# Side-chain replacements in a minibinder against a Campylobacter HTH protein

The target was a helix-turn-helix (HTH) domain-containing protein from Campylobacter, or possibly one domain of it. Its site was largely helical, with hydrophobic side chains interspersed among charged and polar ones.

Target sequence: MIKLYDELMKNRQLTKSTQLVFYVLNDFYKSSKNTNKHGEKVCRIKSKDIQALLNISQQTVVRAMKALSKAGYIEVSHGYLHVYEIKVLKVFK

Starting minibinder, 94 residues: HEEEEEEEESREERMIRHALRVLSFLAKMLRFRLEEEAEKKKKKKEKREALERAIRRVISAIRRLRRRAKGKRSPSEVLKEVRAIISEFLKALQ

Helix 1 of the binder laid Met15, Val22, Phe25, Met29 and Phe32 across a surface that included target Met9, Leu20, Tyr23 and Leu53. Binder Arg11 met target Asp49, while binder His18 and Arg21 met target Asp27. Helix 3 ran from target Ala52, Leu54 and Asn55 to Lys16.

All structures were computed, and the effect of each replacement was inferred from the predicted interface rather than measured. Each variant was made from the best binder so far, the incumbent, and compared with it.

## p.Phe25Met and p.Arg83Tyr

Seemingly, this variant's predicted affinity was lower than that of the starting design. Binder Phe25 had nestled among target Tyr5, Leu8, Met9, Leu20 and Tyr23, and binder Arg83 had hydrogen-bonded to the backbone of target Ala52. The variant could not be placed reliably on the target, so the loss of the aromatic ring was only one possible cause.

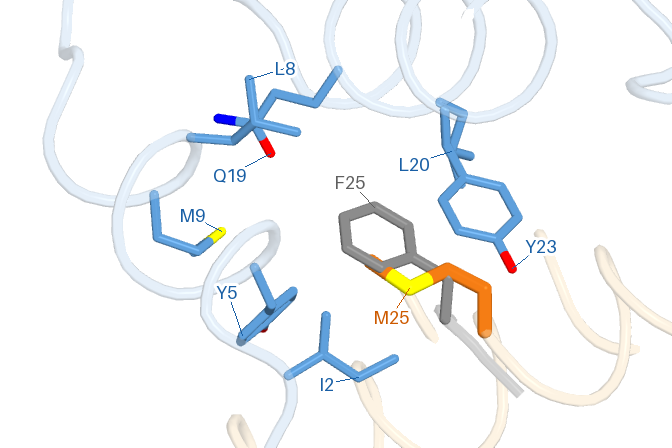
The p.Phe25Met replacement near target Tyr5, Met9, Leu20 and Tyr23, with the old side chain gray, the new one orange and target residues blue. Dashes in these pictures mark polar contacts in a single prediction; the text goes by what most predictions agree on, which may be fewer bonds.

## p.Arg21Lys and p.Phe25Leu

In summary, predicted binding moved downward with this pair. Lysine kept the charge with which binder Arg21 had paired with target Asp27, and leucine kept position 25 hydrophobic, yet no dependable binding geometry emerged. Side-chain shape may have mattered at either position.

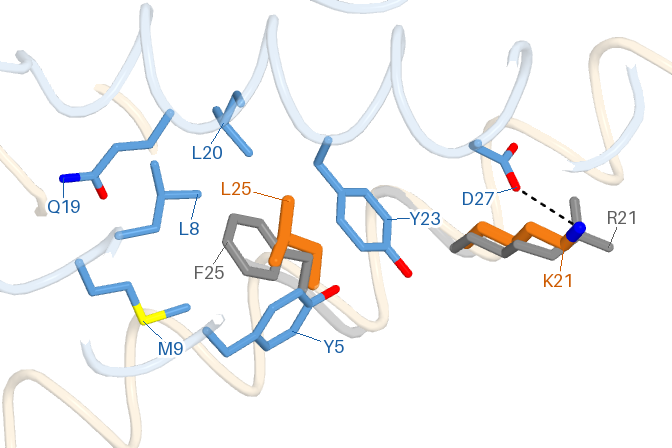
The p.Phe25Leu and p.Arg21Lys replacements beside target Met9, Tyr23 and Asp27.

## p.Arg11His and p.His18Gln

These replacements were evaluated for their effect on binding, and the computed call was unfavorable. Binder Arg11 had formed a salt bridge with target Asp49, and binder His18 a hydrogen bond with target Asp27. Weaker engagement of these acids was plausible, but the new complex was too uncertain to show it.

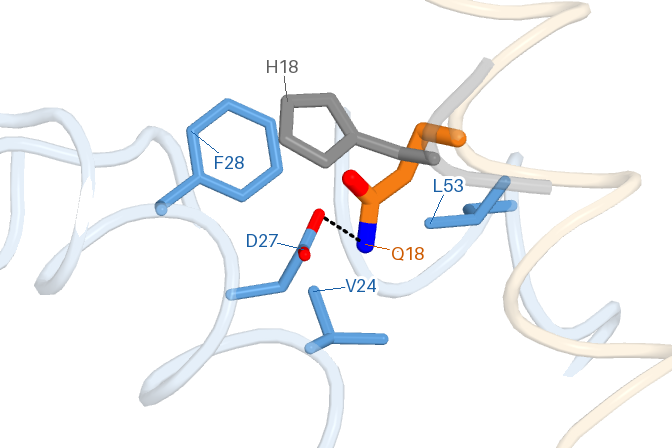
The p.His18Gln replacement near target Asp27, Phe28 and Leu53.

## p.Arg21Phe, p.Arg83Leu and p.Leu90Phe

This variant's modelled affinity, set against the incumbent's, came out behind. The two arginines gave way to side chains incapable of their polar bonds to target Asp27 and Ala52. Binder Leu90, which had rested on target Lys16, Ser17 and Leu20, also became bulkier. With no trustworthy placement, these effects could not be separated.

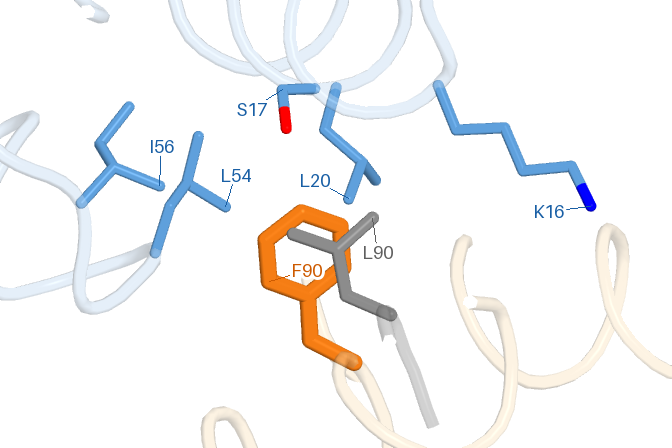
The p.Leu90Phe replacement among target Lys16, Ser17 and Leu20.

## p.Phe32Leu

Predicted affinity appeared lower with p.Phe32Leu alone. The binder's ring had lain against target Met9 and Lys10, and without it the binding mode became uncertain. Leucine probably offered too little surface to these long, flexible side chains.

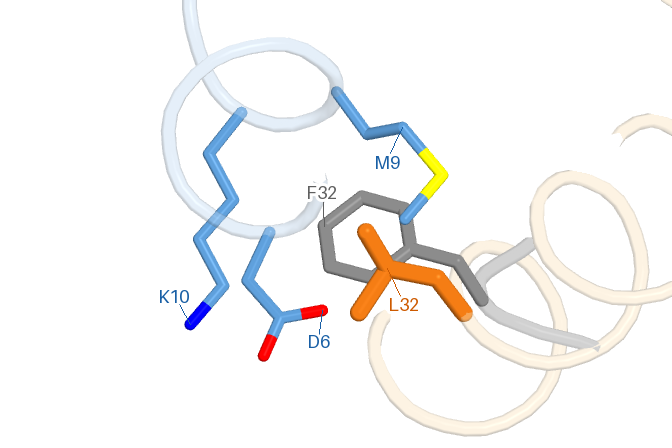
The p.Phe32Leu replacement beside target Asp6, Met9 and Lys10.

## p.Arg11Trp and p.Val82Met

The direction of predicted binding was upward, and this variant became the incumbent. Binder Trp11 traded the salt bridge with target Asp49 for a hydrogen bond and packing, both of which an indole can supply. Binder Met82, like the valine, made no lasting target contact. Elsewhere, binder Val22 and Leu26 settled onto target Leu20 as binder Met29 left it. Neither replacement could be credited alone.

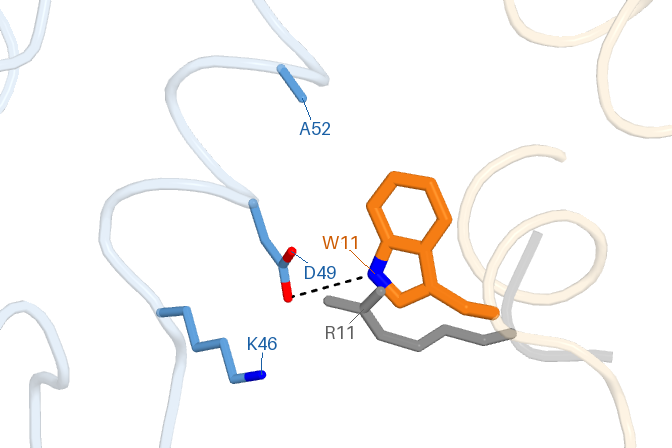
The p.Arg11Trp replacement near target Lys46, Asp49 and Ala52.

## p.Glu13Ala

The computed verdict on p.Glu13Ala was roughly neutral, so the incumbent kept its glutamate. Neither side chain engaged the target consistently, which probably explained the indifference.

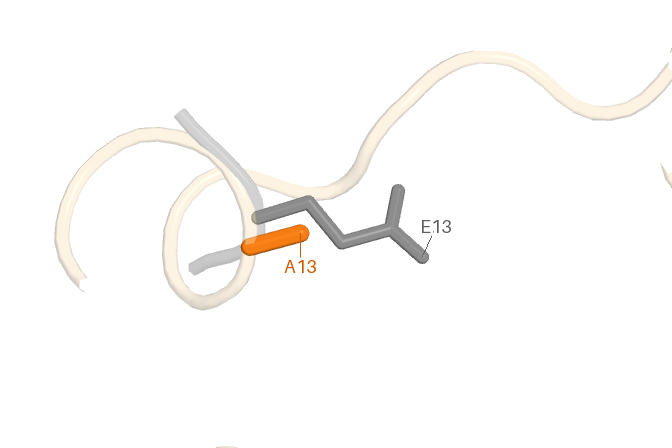
The p.Glu13Ala replacement, with no target residue close enough to draw.

## p.His18Arg and p.Arg33Glu

In predicted affinity this pair came out ahead, and both were carried forward. Binder Arg18 made a salt bridge with target Asp27 where histidine had made a hydrogen bond, and it leaned on target Phe28 and Leu53. Binder Glu33 paired with target Lys16, whereas the arginine had found no steady partner. Either new charge pair, or both, may have supplied the gain.

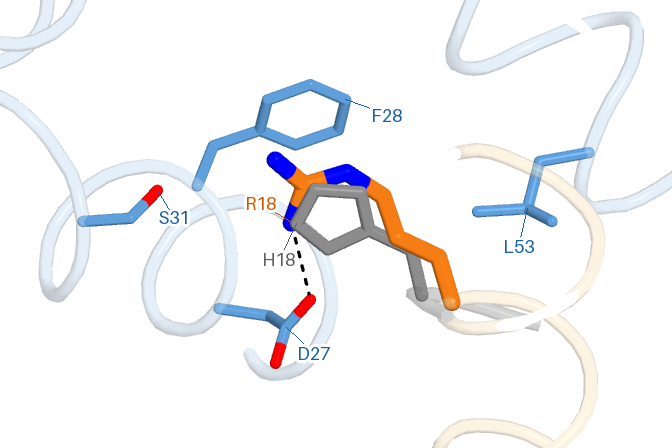
The p.His18Arg replacement among target Asp27, Phe28, Ser31 and Leu53.

## p.Glu35Arg

Seemingly, the predicted affinity with p.Glu35Arg was far higher, and this variant became the incumbent. Neither residue held a stable contact with the target, so the contacts did not explain this large gain. A change in the binder's charge balance or helix stability was conceivable.

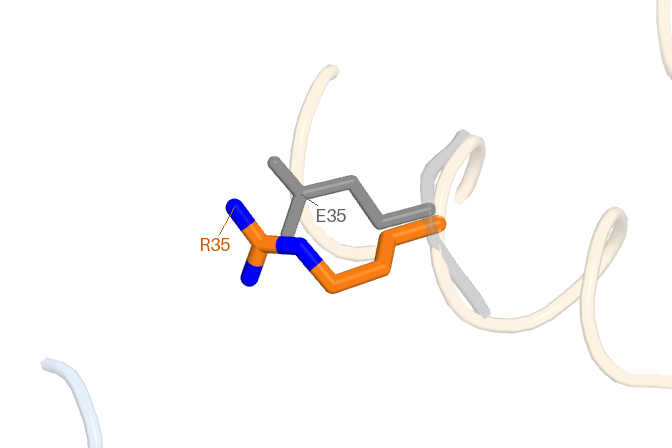
The p.Glu35Arg replacement, with no target residue within drawing range.

## p.Val22Thr and p.Glu33Leu

Modelled binding went downward with these replacements. Binder Thr22 still touched target Leu20 but lost valine's contact with target Tyr23. Binder Leu33 lay against target Lys16 but could not form the salt bridge. A hydroxyl in hydrophobic surroundings and a missing charge pair were both plausible costs.

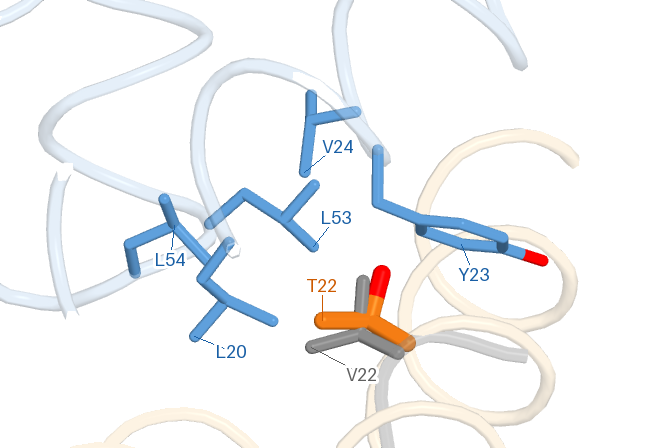
The p.Val22Thr replacement among target Leu20, Tyr23, Leu53 and Leu54.

## p.Val22Ala

Evaluated alone, p.Val22Ala drew a strongly unfavorable prediction. Valine had pressed against target Leu20 and Tyr23, whereas alanine only grazed these and target Val24 and Leu54. Binder Leu26 also lost its hold on target Leu20. Removing two methyl groups probably left a hydrophobic hollow underfilled.

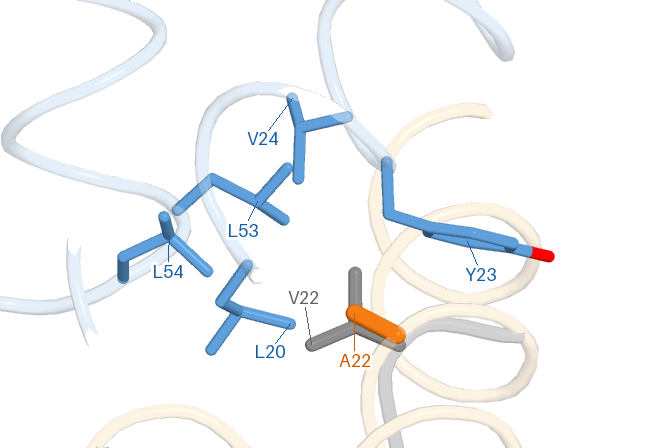
The p.Val22Ala replacement facing target Leu20, Tyr23, Val24 and Leu54.

## p.Glu12Leu, p.Leu79Phe and p.Ile85Tyr

This variant's expected affinity came out ahead of the incumbent's, and all three replacements were kept. Binder Phe79 reached target Leu53, which the smaller leucine had not steadily done, and binder Val22 gained the same partner. Binder positions 12 and 85 remained without consistent target contacts. Better coverage of Leu53 was a reasonable explanation, although no variant isolated it.

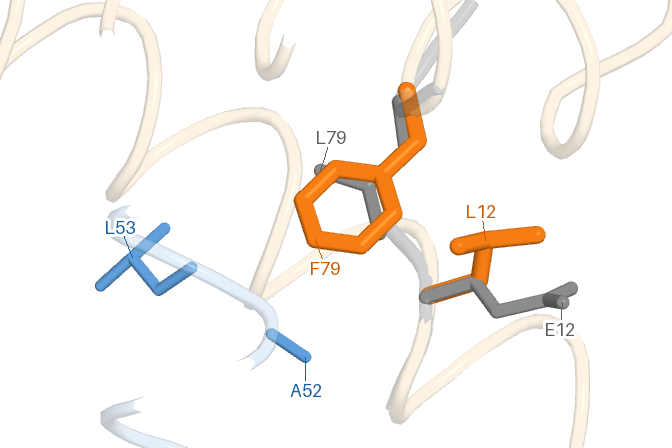
The p.Leu79Phe and p.Glu12Leu replacements, shown with target Ala52 and Leu53.

## p.Lys28Arg and p.Glu33Lys

Computed affinity appeared far lower with this pair. Binder Arg28 gained a salt bridge with target Asp6 and rested on target Ile2 and Met9, where lysine had only brushed Met9. Binder Lys33, however, lost glutamate's packing and salt bridge with target Lys16. Placing like charges near each other may have outweighed the added contacts.

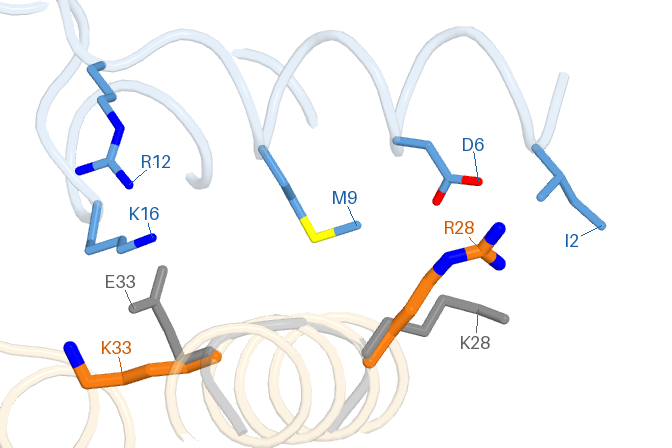
The p.Lys28Arg and p.Glu33Lys replacements near target Ile2, Asp6, Met9 and Lys16.

## p.Met15Val and p.Ile86Thr

In summary, predicted binding moved sharply downward. Binder Met15 had spanned target Asp49 and Leu53, and the shorter valine held neither. Binder Thr86 stayed against target Leu54 and added a hydrogen bond to its backbone, while binder Val22 lost target Leu20 and Leu54. The new bond apparently could not repay the lost packing.

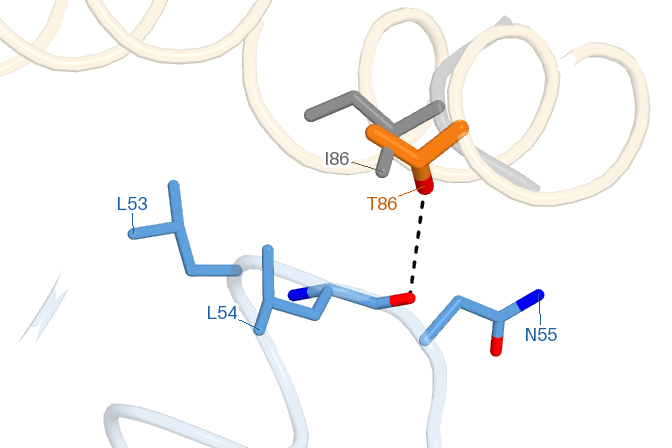
The p.Ile86Thr replacement beside target Leu53, Leu54 and Asn55.

## p.Phe79Tyr and p.Leu93Phe

The computed call on these replacements was strongly unfavorable. Binder Tyr79 still met target Leu53, and binder Phe93 still met target Lys16, so their own contacts explained little. Elsewhere, binder Val22 lost target Leu53, and binder Arg18 lost a hydrogen bond to the backbone of target Asp27. The larger side chains may have shifted the fit.

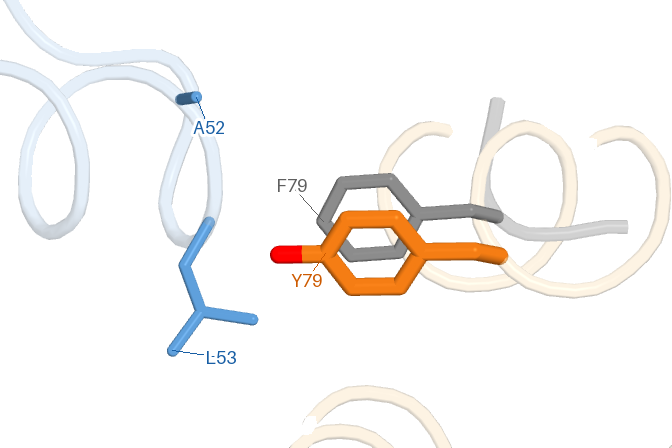
The p.Phe79Tyr replacement next to target Ala52 and Leu53.

## p.Leu26Tyr

Set against the incumbent, p.Leu26Tyr came out far behind in predicted affinity. Leucine had touched target Leu20, but tyrosine found no stable target partner, and binder Leu90 slipped off target Lys16. The long, polar-tipped ring probably did not fit this space.

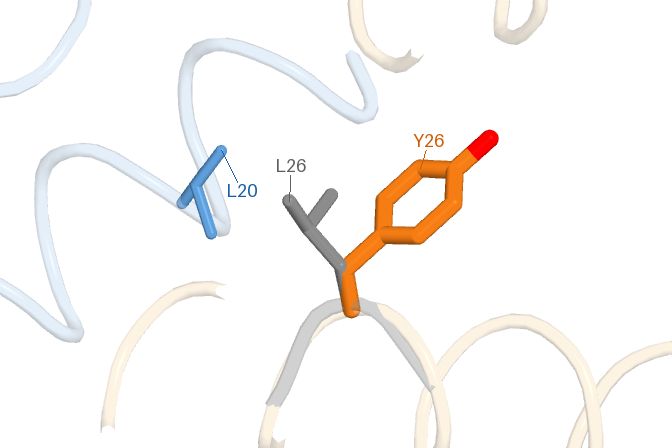
The p.Leu26Tyr replacement near target Leu20.

## p.Leu90Glu

Seemingly, modelled affinity was far lower with p.Leu90Glu. Glutamate hydrogen-bonded to target Ser17 and still touched Leu20, but gave up leucine's packing against Lys16 and Ser17. Binder Val22 also lost target Leu20 and Leu54. Partly burying a charge likely cost more than the hydrogen bond returned.

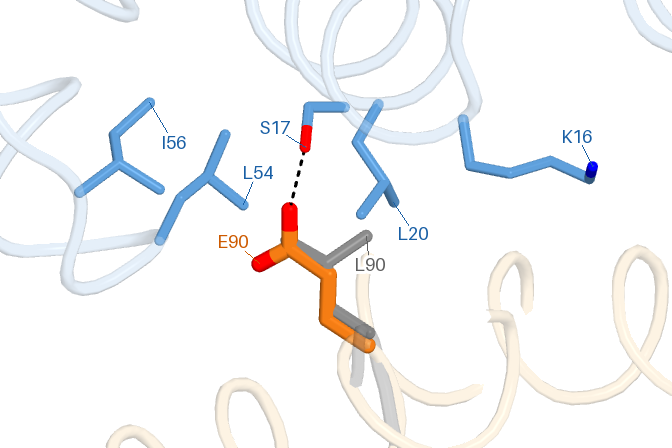
The p.Leu90Glu replacement among target Lys16, Ser17, Leu20 and Leu54.

## p.Ala19Phe, p.Phe32Tyr and p.Phe79Trp

The direction of predicted binding was steeply downward. Binder Phe19 pressed on target Leu53, which alanine had scarcely reached. Binder Tyr32 kept target Met9 and Lys10, and binder Trp79 added target Ala52. Yet binder Val22 lost target Leu20, Leu53 and Leu54, suggesting that the extra bulk propped the interface apart.

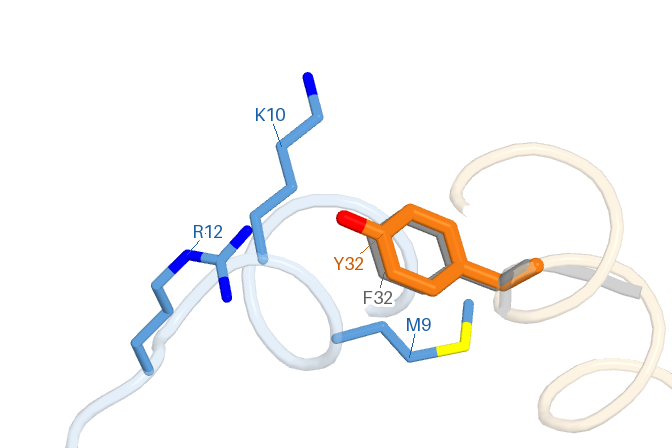
The p.Phe32Tyr replacement beside target Met9, Lys10 and Arg12.

## The resulting design

The overall best design carried p.Arg11Trp, p.Glu12Leu, p.His18Arg, p.Arg33Glu, p.Glu35Arg, p.Leu79Phe, p.Val82Met and p.Ile85Tyr. Its interface was modelled with confidence, and its predicted binding was far better than that of the starting design.

Final sequence: HEEEEEEEESWLERMIRRALRVLSFLAKMLRFELREEAEKKKKKKEKREALERAIRRVISAIRRLRRRAKGKRSPSEVFKEMRAYISEFLKALQ

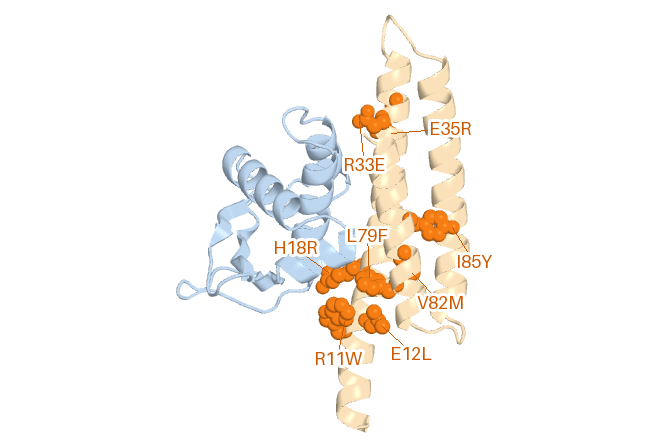
The whole final complex, with the target pale blue, the binder pale orange and side chains that differ from the start as orange spheres.

## What this target wanted from a binder

The predictions favored a closely fitted hydrophobic center, with binder Val22, Leu26 and Leu90 around target Leu20, and binder Phe32 against target Met9 and Lys10. Single replacements supported each of these. Binder Met15, Phe25, Phe79 and Ile86 extended the packing, though their evidence came only from combined replacements.

Around that center, the favored design matched charges, with binder Arg18 and Arg21 at target Asp27, binder Glu33 at target Lys16, and the unvaried binder Glu36 at target Arg12. Binder Trp11 covered target Asp49, and binder Arg83 hydrogen-bonded to target Ala52 and Asn55. Arginine was strongly preferred to glutamate at binder position 35, for no reason visible in the contacts.

The predictions disfavored shrinking binder Val22 or Phe32, putting tyrosine at position 26, or charging position 90. Variants that removed the acid at 33 or crowded larger rings around target Leu53 also fared worse. Added contacts did not rescue variants in which binder Val22 lost its hydrophobic partners.